# Designing an antibody Fv against a LuxR-type regulator from Sutterella

The surface covered by this antibody is made of short stretches of helix and the loops beside them, with acidic and basic side chains mixed among a few hydrophobic ones. It belongs to a LuxR C-terminal-related transcriptional regulator from Sutterella. All structures and binding effects described here come from computational prediction, not from experiments.

Target sequence: MALKKSPAYGVVTQVDAPQEPLSEREEQVARLVLSGLTNRDIAERLGLSKRTVEFFRANAMRKLGAHNAKELRHRFKLRYP

Starting Fv: VH: EVQLVESGGGLVQPGKSLKLSCEASGFTFSEYHMHWVRQAPGRGLESVAYINSRGTLIKYADAVKGRFTVSRDNAKNLLFLQMNILKSEDTAMYYCARDDDEDDYWGQGTMVTVSS VL: DIQMTQSPSSLPASLGDRVTINCQASQDIEGVLNWYQQKPGKAPKLLIYYASKLADGVPSRFSGSGSGRDSSFTISSLESEDIGSYYCQQLYEPPYTFGPGTKLEIK

Structure prediction before any mutation:
């Protein structure tokens, strides 16, 4: 555990820690999103519900710090060429 | 009101075949993945087969691979399970189920008894 | 297929007890797991989805947690209506396999 403390108080965060890696499913879903597939198409292909696809997509977006498809494509390609 | 009604169960001898049907109503059947689940008397739940909404991805439990075939007719709102080479361990209540995130919808089941 | 195990297989307990049931998958299922309650002669009832989220209308004494391969289900204070069988199910990869079940009985 890497701890970073502010001198003024005891709040501990992992500021500037390496980005949390995408899980296998999160990476898979992200690749399919960037290939242009809809959540329905991804759900069909992977045998997941649409809501489960949304769950993995949202997690991937959060982990990459992406707020839209353009940011997702950019950040994903930097980490998963 | 989502309804799933299974039919086609019965008493059958080992090695014989049986075809189950599930009629769906109250929702757009063609938009949902479907699966079959079974439960032997006094036993736990067991997945049998899965079919996605378009019928392009199909998966079977190991115990039934090569013997059972799942299919669907989206125009008629029907899900099917063709059961070949039945064994005594296939004796169970068979449920048709709609895959849903927060609520699973299950039929009442149809009983299949495989006995010599 | 993803194999699911569940412990204990049978759980005698007294009213008011805290009850915990464990479930383990043969691979990481990333929290994509449901818990069901089944009464004799009835279809299963969903209690918990995504390992930790309560289904609508389910009392708050039920809870779940899990990550990776391991999940647990807890009843904080057992009530007589909680008697039945409990199953975990992974929904990570079809076929959506179940654990073998835990039969919860009053001592």
């Amino acid at each position: 555990m890497a701890l970073k403390k502010s001198p003024a108080y005891g709040v501990v965060t992992q500021v500037d820690a390496p980005q949390e890696p995408l899980s296998e499913r999160e990476e898979q879903v992200a690749r399919l999103v960037l290939s242009g597939l809809t959540n329905r198409d991804i759900a069909e292909r992977l045998g997941l519900s649409k809501r489960t696809v949304e769950f993995f997509r949202a997690n991937a977006m959060r982990k990459l710090g992406a707020h839209n498809a353009k940011e997702l494509r950019h950040r994903f390609k930097l980490r998963y060429p | 009101e989502v309804q799933l009604v299974e039919s086609g169960g019965g008493l059958v001898q080992p090695g014989k075949s049986l075809k189950l049907s599930c009629e769906a109503s109250g929702f757009t059947f063609s938009e949902y993945h479907m699966h079959w689940v079974r439960q032997a008397p006094g036993r736990g739940l067991e997945s049998v087969a899965y079919i996605n909404s378009r019928g392009t991805l199909i998966k079977y439990a190991d115990a039934v691979k090569g013997r059972f075939t799942v299919s669907r007719d989206n125009a008629k709102n029907l899900l099917f399970l063709q059961m070949n080479i039945l064994k005594s361990e296939d004796t169970a209540m068979y449920y048709c189920a709609r895959d849903d995130d927060e609520d699973d919808y299950w039929g009442q089941g149809t009983m299949v008894t495989v006995s010599s | 297929d993803i194999q699911m195990t569940q412990s204990p297989s049978s759980l005698p307990a007294s009213l008011g007890d805290r009850v915990t049931i464990n479930c383990q998958a043969s691979q990481d299922i990333e929290g994509v797991l449901n818990w069901y309650q089944q009464k004799p002669g009835k279809a299963p009832k969903l209690l918990i989805y995504y390992a930790s989220k309560l289904a609508d209308g389910v009392p708050s004494r039920f809870s779940g947690s899990g990550s990776g391969r391991d999940s647990s289900f807890t009843i904080s204070s057992l009530e007589s209506e909680d008697i039945g069988s409990y199953y975990c199910q992974q929904l990570y990869e079809p076929p959506y396999t179940f654990g073998p079940g835990t039969k919860l009985e009053i001592k």

HC and LC mark the binder's heavy and light chains, and residues without either label belong to the target. Numbering is sequential along each chain. Each candidate is made from the running best, initially the starting Fv, and compared with it.

## The heavy chain, from Arg40 to Arg51

Problem. HC Arg54, in CDR-H2, forms a salt bridge with Asp41 and contacts Glu44, but lies near the like charge of Arg40. HC Asp101, in CDR-H3, hydrogen-bonds to Ser49 and pairs with Arg51. What does HC Arg54→Tyr/Asp101→Glu do?

Solution. Predicted binding is stronger, and this candidate becomes the running best. The pose shifts: the tyrosine lies against Arg40 and Glu44 and hydrogen-bonds to Arg40, while the glutamate keeps the Ser49 bond but leaves Arg51. Relief of charge repulsion or a better overall fit could be responsible, and neither mutation can be credited alone.

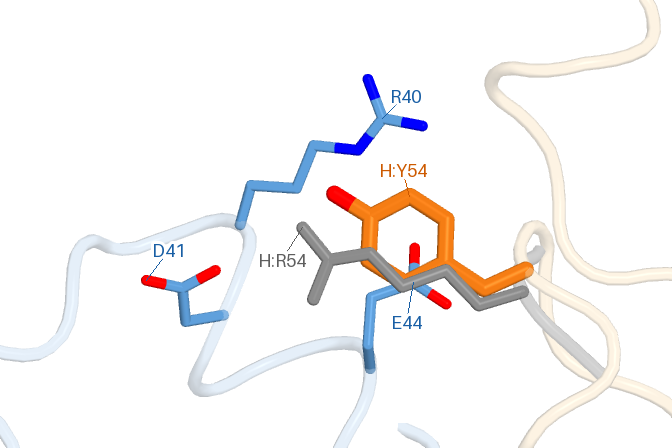
HC Arg54→Tyr beside Arg40, Asp41 and Glu44, with the old side chain gray, the new one orange and target residues blue. Only one of the repeated predictions is pictured each time, with dashes for its possible hydrogen bonds; the text follows the consensus of the predictions, so the two can differ.

Problem. HC Ser53 hydrogen-bonds to Glu44 through both backbone and side chain, and HC Leu57 grazes the stretch from Glu44 to Gly47. How does HC Ser53→Asp/Leu57→Met fare?

Solution. Predicted affinity falls sharply, so both mutations are dropped. The complex is too uncertain for new contacts to be read. A larger, negative side chain beside Glu44 is a plausible cause, though the methionine may contribute.

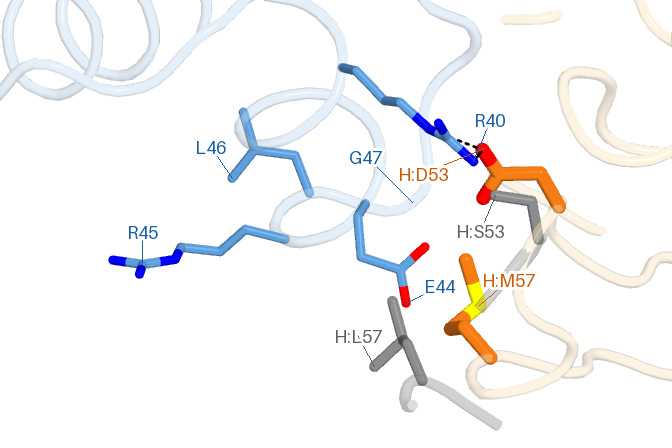
HC Ser53→Asp/Leu57→Met, shown with Arg40 and the stretch from Glu44 to Gly47.

Problem. HC Asp99, in the acidic CDR-H3 loop, only brushes Ser49. What follows from HC Asp99→Leu?

Solution. Predicted affinity rises, and the leucine is carried forward. It has no consistent target contact, and HC Asn52 and LC Tyr50 lose their packing against Glu44 and Thr52, respectively. The contacts do not explain the gain; removing an acid may simply suit the loop's conformation.

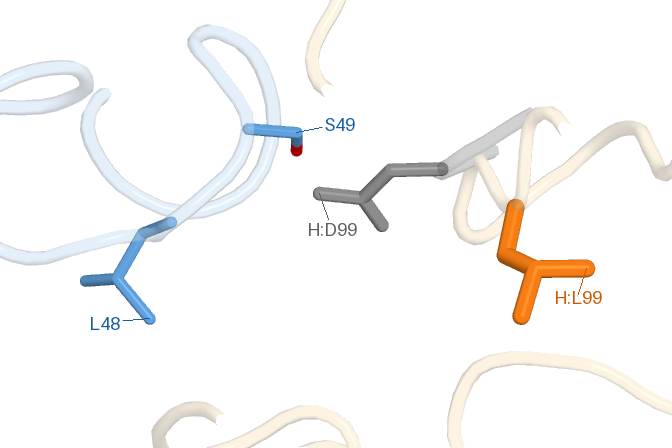
HC Asp99→Leu near Leu48 and Ser49.

Problem. HC Ser53 still hydrogen-bonds to the acidic Glu44. What happens with HC Ser53→Arg?

Solution. Predicted binding is weaker, and the serine stays. The arginine forms a salt bridge with Glu44 and keeps the backbone bond, but it also presses against the positive Arg40, with which HC Tyr54 loses contact. Crowding and repulsion probably outweigh the new ion pairing, even with HC Glu31 now bridging to Arg40.

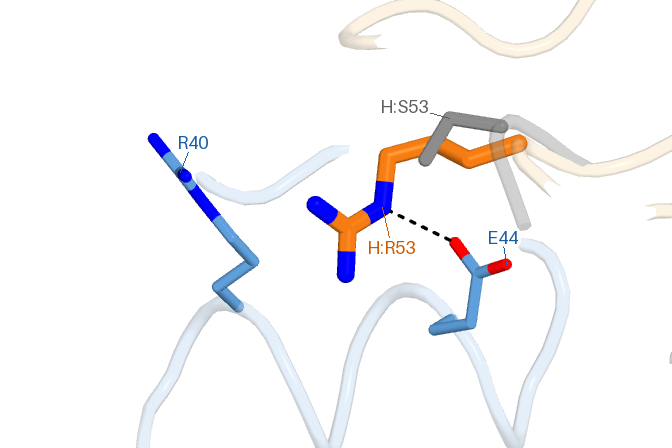
HC Ser53→Arg with Arg40 and Glu44.

Problem. HC Ser53→Gly/LC Ile29→Val removes the hydroxyl that bonds to Glu44 and shortens a CDR-L1 residue with no regular target contact. How does predicted binding respond?

Solution. It is stronger, giving a new running best. The glycine keeps the backbone bond to Glu44, and the valine stays off the target. HC Asn52 settles against Glu44 again, while HC Tyr54 trades its hydrogen bond to Arg40 for one to Asp41 and adds a backbone bond to Glu44. A need for little bulk at HC 53 would fit serine, aspartate, arginine and glycine alike, although the valine's share is unknown.

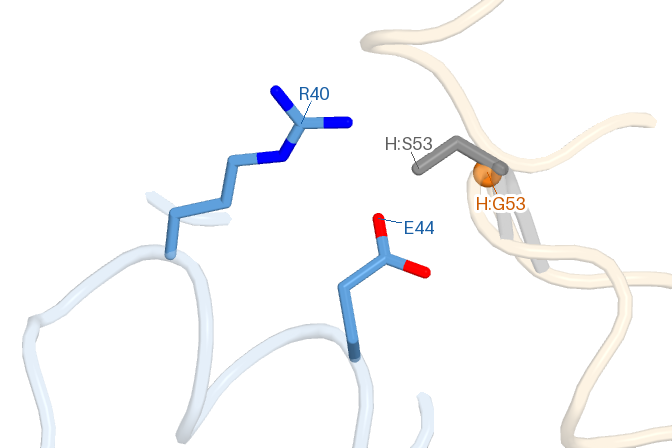
HC Ser53→Gly with Arg40 and Glu44.

## The light chain around Arg25 and Phe56

Problem. LC Leu91, in CDR-L3, makes only glancing contact with Leu48. What is the effect of LC Leu91→Gly?

Solution. Predicted affinity rises, and the glycine joins the running best. Its own contact with Leu48 remains marginal. Elsewhere, HC Asp103 gains a salt bridge with Arg51, HC Glu31 meets Arg40 and LC Glu30 nestles against Ser23, while HC Glu101 loses hydrogen bonds to Ser49 and Thr52. Removing the side chain may let the surrounding loops settle more favorably.

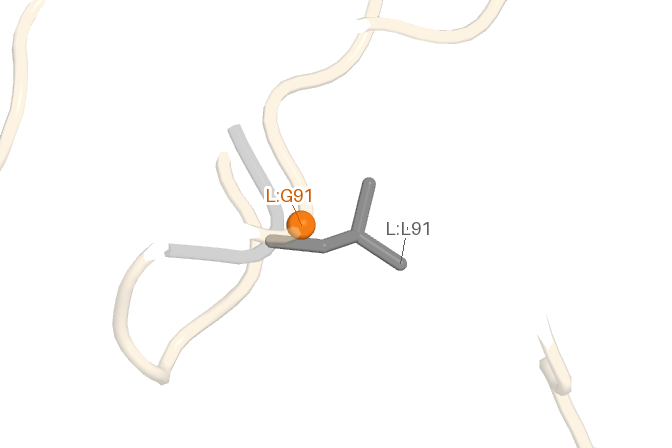
LC Leu91→Gly, with no target residue near enough to be drawn.

Problem. LC Glu30, in CDR-L1, hydrogen-bonds to Ser23 and rests against Ser23, Arg25 and Phe56. What does LC Glu30→Pro bring?

Solution. Predicted binding is much weaker, so the glutamate is retained. Proline only skims Ser23, Phe55 and Phe56. Its short ring cannot supply the glutamate's reach or side-chain hydrogen bonding, and may also distort the loop. Added contacts from HC His33 to Glu44 and Gly47 evidently do not compensate.

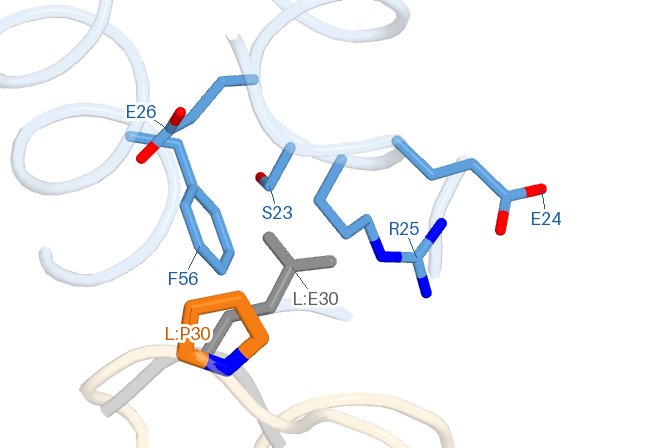
LC Glu30→Pro beside Ser23, Arg25, Glu26 and Phe56.

Problem. HC Tyr50 lies against Gly47. LC Tyr92 lies against Arg25 and Phe56, and its backbone bonds to Arg25. Where does HC Tyr50→Phe/LC Tyr92→Thr leave the design?

Solution. Predicted affinity is about the same, and the running best stands. Phenylalanine still covers Gly47, suggesting that the ring suffices there. Threonine loses the aromatic packing but keeps the backbone bond, and HC His33 moves from Ser49 toward Ala43, Glu44 and Leu48. Gains and losses could be cancelling.

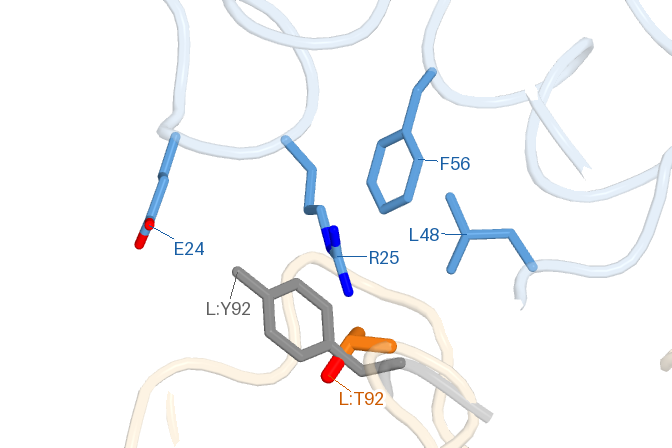
LC Tyr92→Thr with Arg25, Leu48 and Phe56.

Problem. LC Glu93 sits at the fringe of Arg25, hardly in contact. What comes of LC Glu93→Asn?

Solution. Predicted binding holds level, and the mutation is not kept. Asparagine hydrogen-bonds to Arg25, but such a bond may merely replace one to water, or offset the lost attraction between opposite charges.

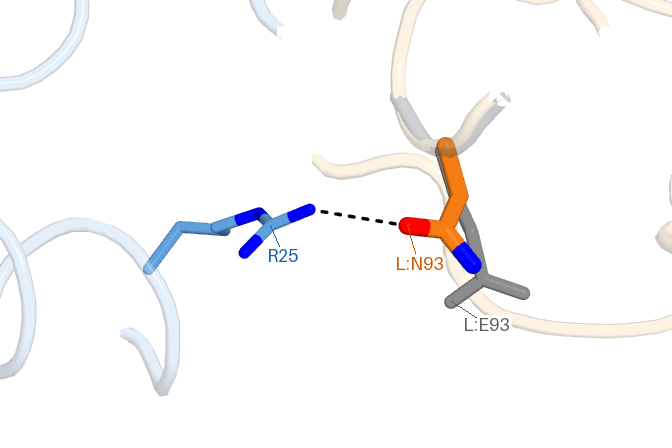
LC Glu93→Asn beside Arg25.

## CDR-H1 and CDR-H2

Problem. HC Gly55, in CDR-H2, has no lasting contact with the target. How does HC Gly55→Ser compare?

Solution. Predicted affinity is essentially unchanged, so glycine remains. The serine also stays clear of the target, and the loop seems to have room for it. HC His33 exchanges Ser49 for Ala43 and Glu44 without apparent benefit.

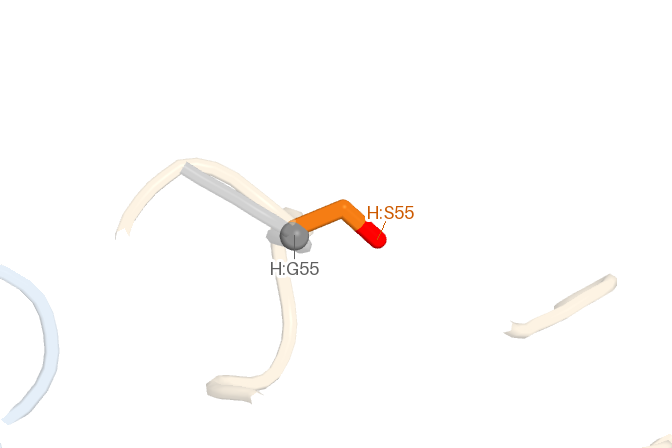
HC Gly55→Ser, with no target residue within drawing range.

Problem. In the running best, HC His33 of CDR-H1 leans on Ser49. What does HC His33→Leu change?

Solution. Predicted binding stays much as it was, and histidine is kept. Leucine touches both Leu48 and Ser49, and HC Tyr50 gains a hydrogen bond to the Gly47 backbone. The position appears to need only some modest contact, which either side chain can provide.

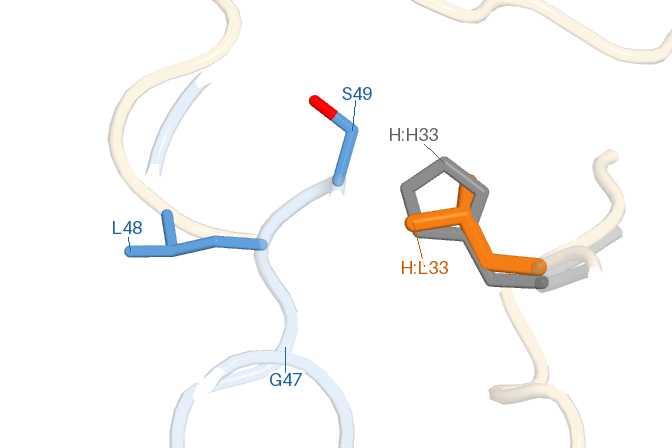
HC His33→Leu with Gly47, Leu48 and Ser49.

Problem. HC Tyr54 spans Arg40 and Glu44, with its backbone bonded to Glu44. What is the result of HC Tyr54→Lys?

Solution. Predicted affinity neither rises nor falls appreciably, and tyrosine stays. Lysine gives up the packing but preserves the backbone bond, suggesting that the main chain matters more here than the ring.

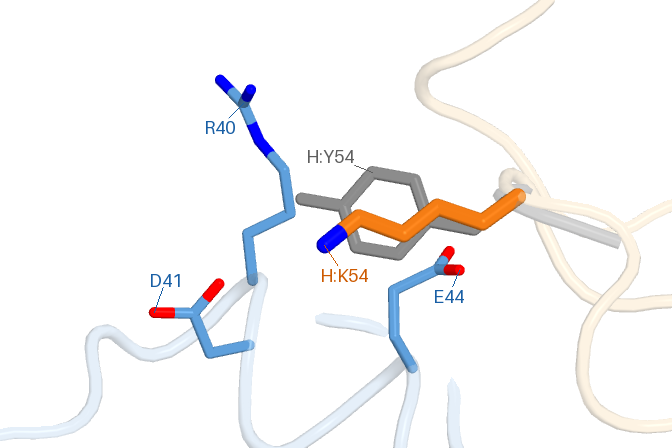
HC Tyr54→Lys with Arg40, Asp41 and Glu44.

## Contacts near Arg25, Arg40 and Gly47

Problem. LC Tyr92 has its ring against Arg25 and Phe56 and its backbone bonded to Arg25. What does removing its hydroxyl, with LC Tyr92→Phe, do?

Solution. Predicted binding is comparable, and the running best is unchanged. Phenylalanine reproduces those contacts, so the hydroxyl looks dispensable. The backbone bond is what tyrosine, phenylalanine and threonine have in common.

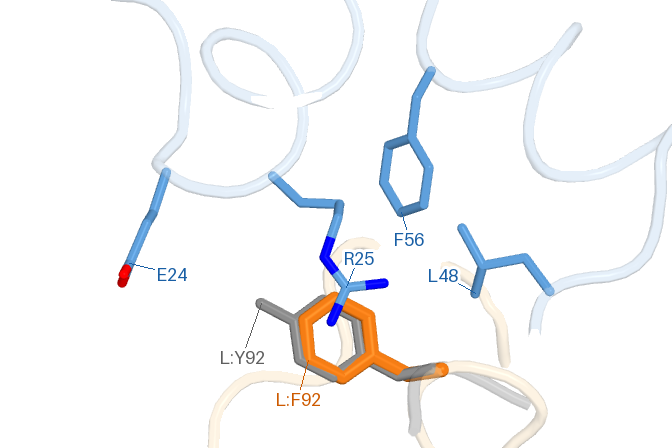
LC Tyr92→Phe with Arg25, Leu48 and Phe56.

Problem. LC Ala51, in CDR-L2, makes no steady approach to the target, and LC Glu93 grazes Arg25. How does LC Ala51→Thr/Glu93→Asn turn out?

Solution. There is little change in predicted affinity, and neither mutation is carried forward. Threonine stays out of contact, and this time asparagine only brushes Arg25. Its earlier hydrogen bond thus seems too fleeting to design around.

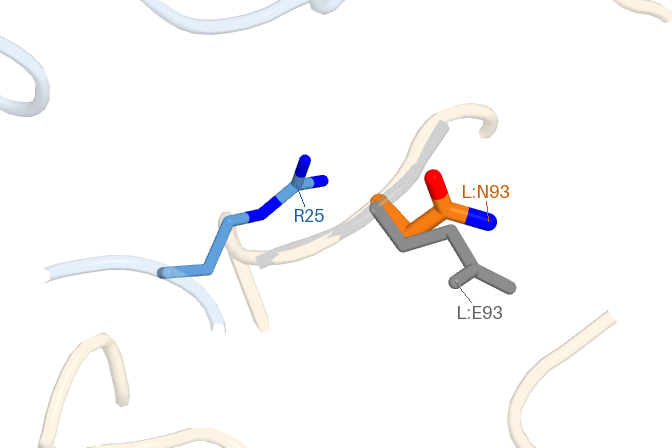
LC Glu93→Asn beside Arg25.

Problem. HC Tyr54→Arg puts the starting residue back in place of the ring that touches Arg40 and Glu44. What happens in the present background?

Solution. Predicted binding is about equal, so tyrosine is retained. Arginine recovers the Asp41 salt bridge and keeps the Glu44 contacts, but again sits near Arg40, which HC Glu31 no longer touches. Attraction and repulsion may balance. This cautions against crediting the first candidate's gain to tyrosine, although the background has since changed.

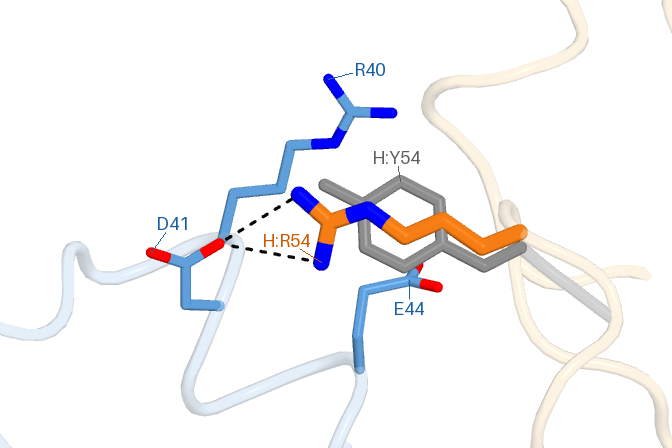
HC Tyr54→Arg with Arg40, Asp41 and Glu44.

Problem. LC Pro94, in CDR-L3, rests on Gly47. What follows from LC Pro94→Ser?

Solution. Predicted affinity hardly moves, and proline stays. Serine makes only slight contact with Gly47, so the proline's packing probably contributes little.

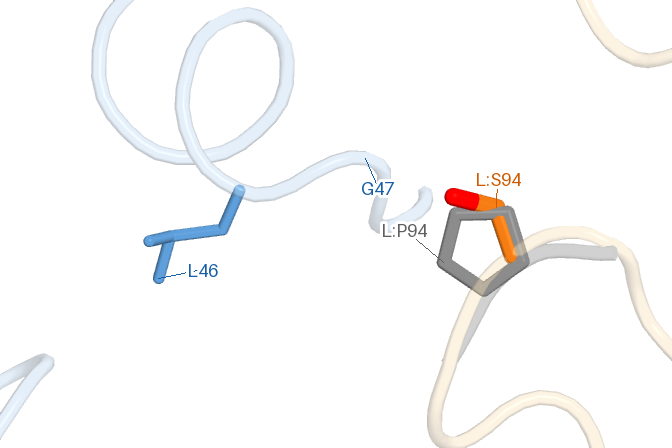
LC Pro94→Ser near Leu46 and Gly47.

## The whole interface

The overall best design carries HC Ser53→Gly/Arg54→Tyr/Asp99→Leu/Asp101→Glu and LC Ile29→Val/Leu91→Gly. Its predicted binding is much stronger than that of the starting Fv, and its interface is modelled with confidence.

Final Fv: VH: EVQLVESGGGLVQPGKSLKLSCEASGFTFSEYHMHWVRQAPGRGLESVAYINGYGTLIKYADAVKGRFTVSRDNAKNLLFLQMNILKSEDTAMYYCARLDEEDDYWGQGTMVTVSS VL: DIQMTQSPSSLPASLGDRVTINCQASQDVEGVLNWYQQKPGKAPKLLIYYASKLADGVPSRFSGSGSGRDSSFTISSLESEDIGSYYCQQGYEPPYTFGPGTKLEIK

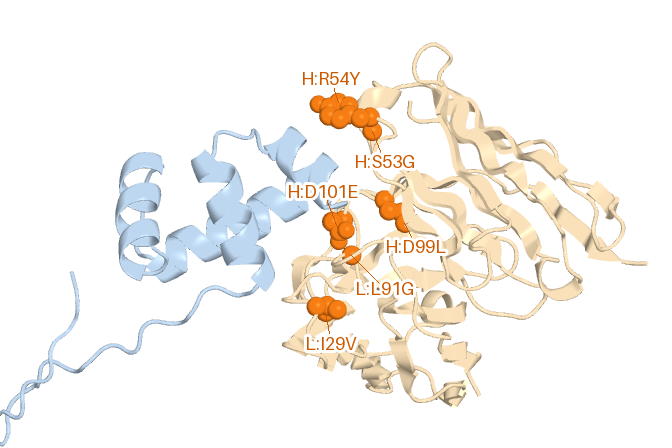
The whole final complex, with the target pale blue, the binder pale orange and side chains that differ from the start as orange spheres.

The predictions favor a CDR-H2 that holds Glu44 through HC Asn52 and the backbones of HC 53 and 54. HC 53 does best small, ideally glycine among the residues tried, whereas HC 54 accepts tyrosine, lysine or arginine. On the light chain they favor glutamate at LC 30, reaching Ser23, Arg25 and Phe56, and a backbone bond from LC 92 to Arg25. Away from close contact, they prefer leucine to aspartate at HC 99 and glycine to leucine at LC 91.

The modelled interface also uses the acidic HC Glu102 and HC Asp103 against Arg51, LC Val32 and LC Tyr50 over Thr52 and Phe55, and HC Tyr50 and LC Tyr96 at Gly47. Of these, only HC Tyr50 is varied, and phenylalanine appears to serve as well. The predictions argue against proline at LC 30 and bulky or charged side chains at HC 53, and give little reason to chase extra contacts at HC 33 or LC 93.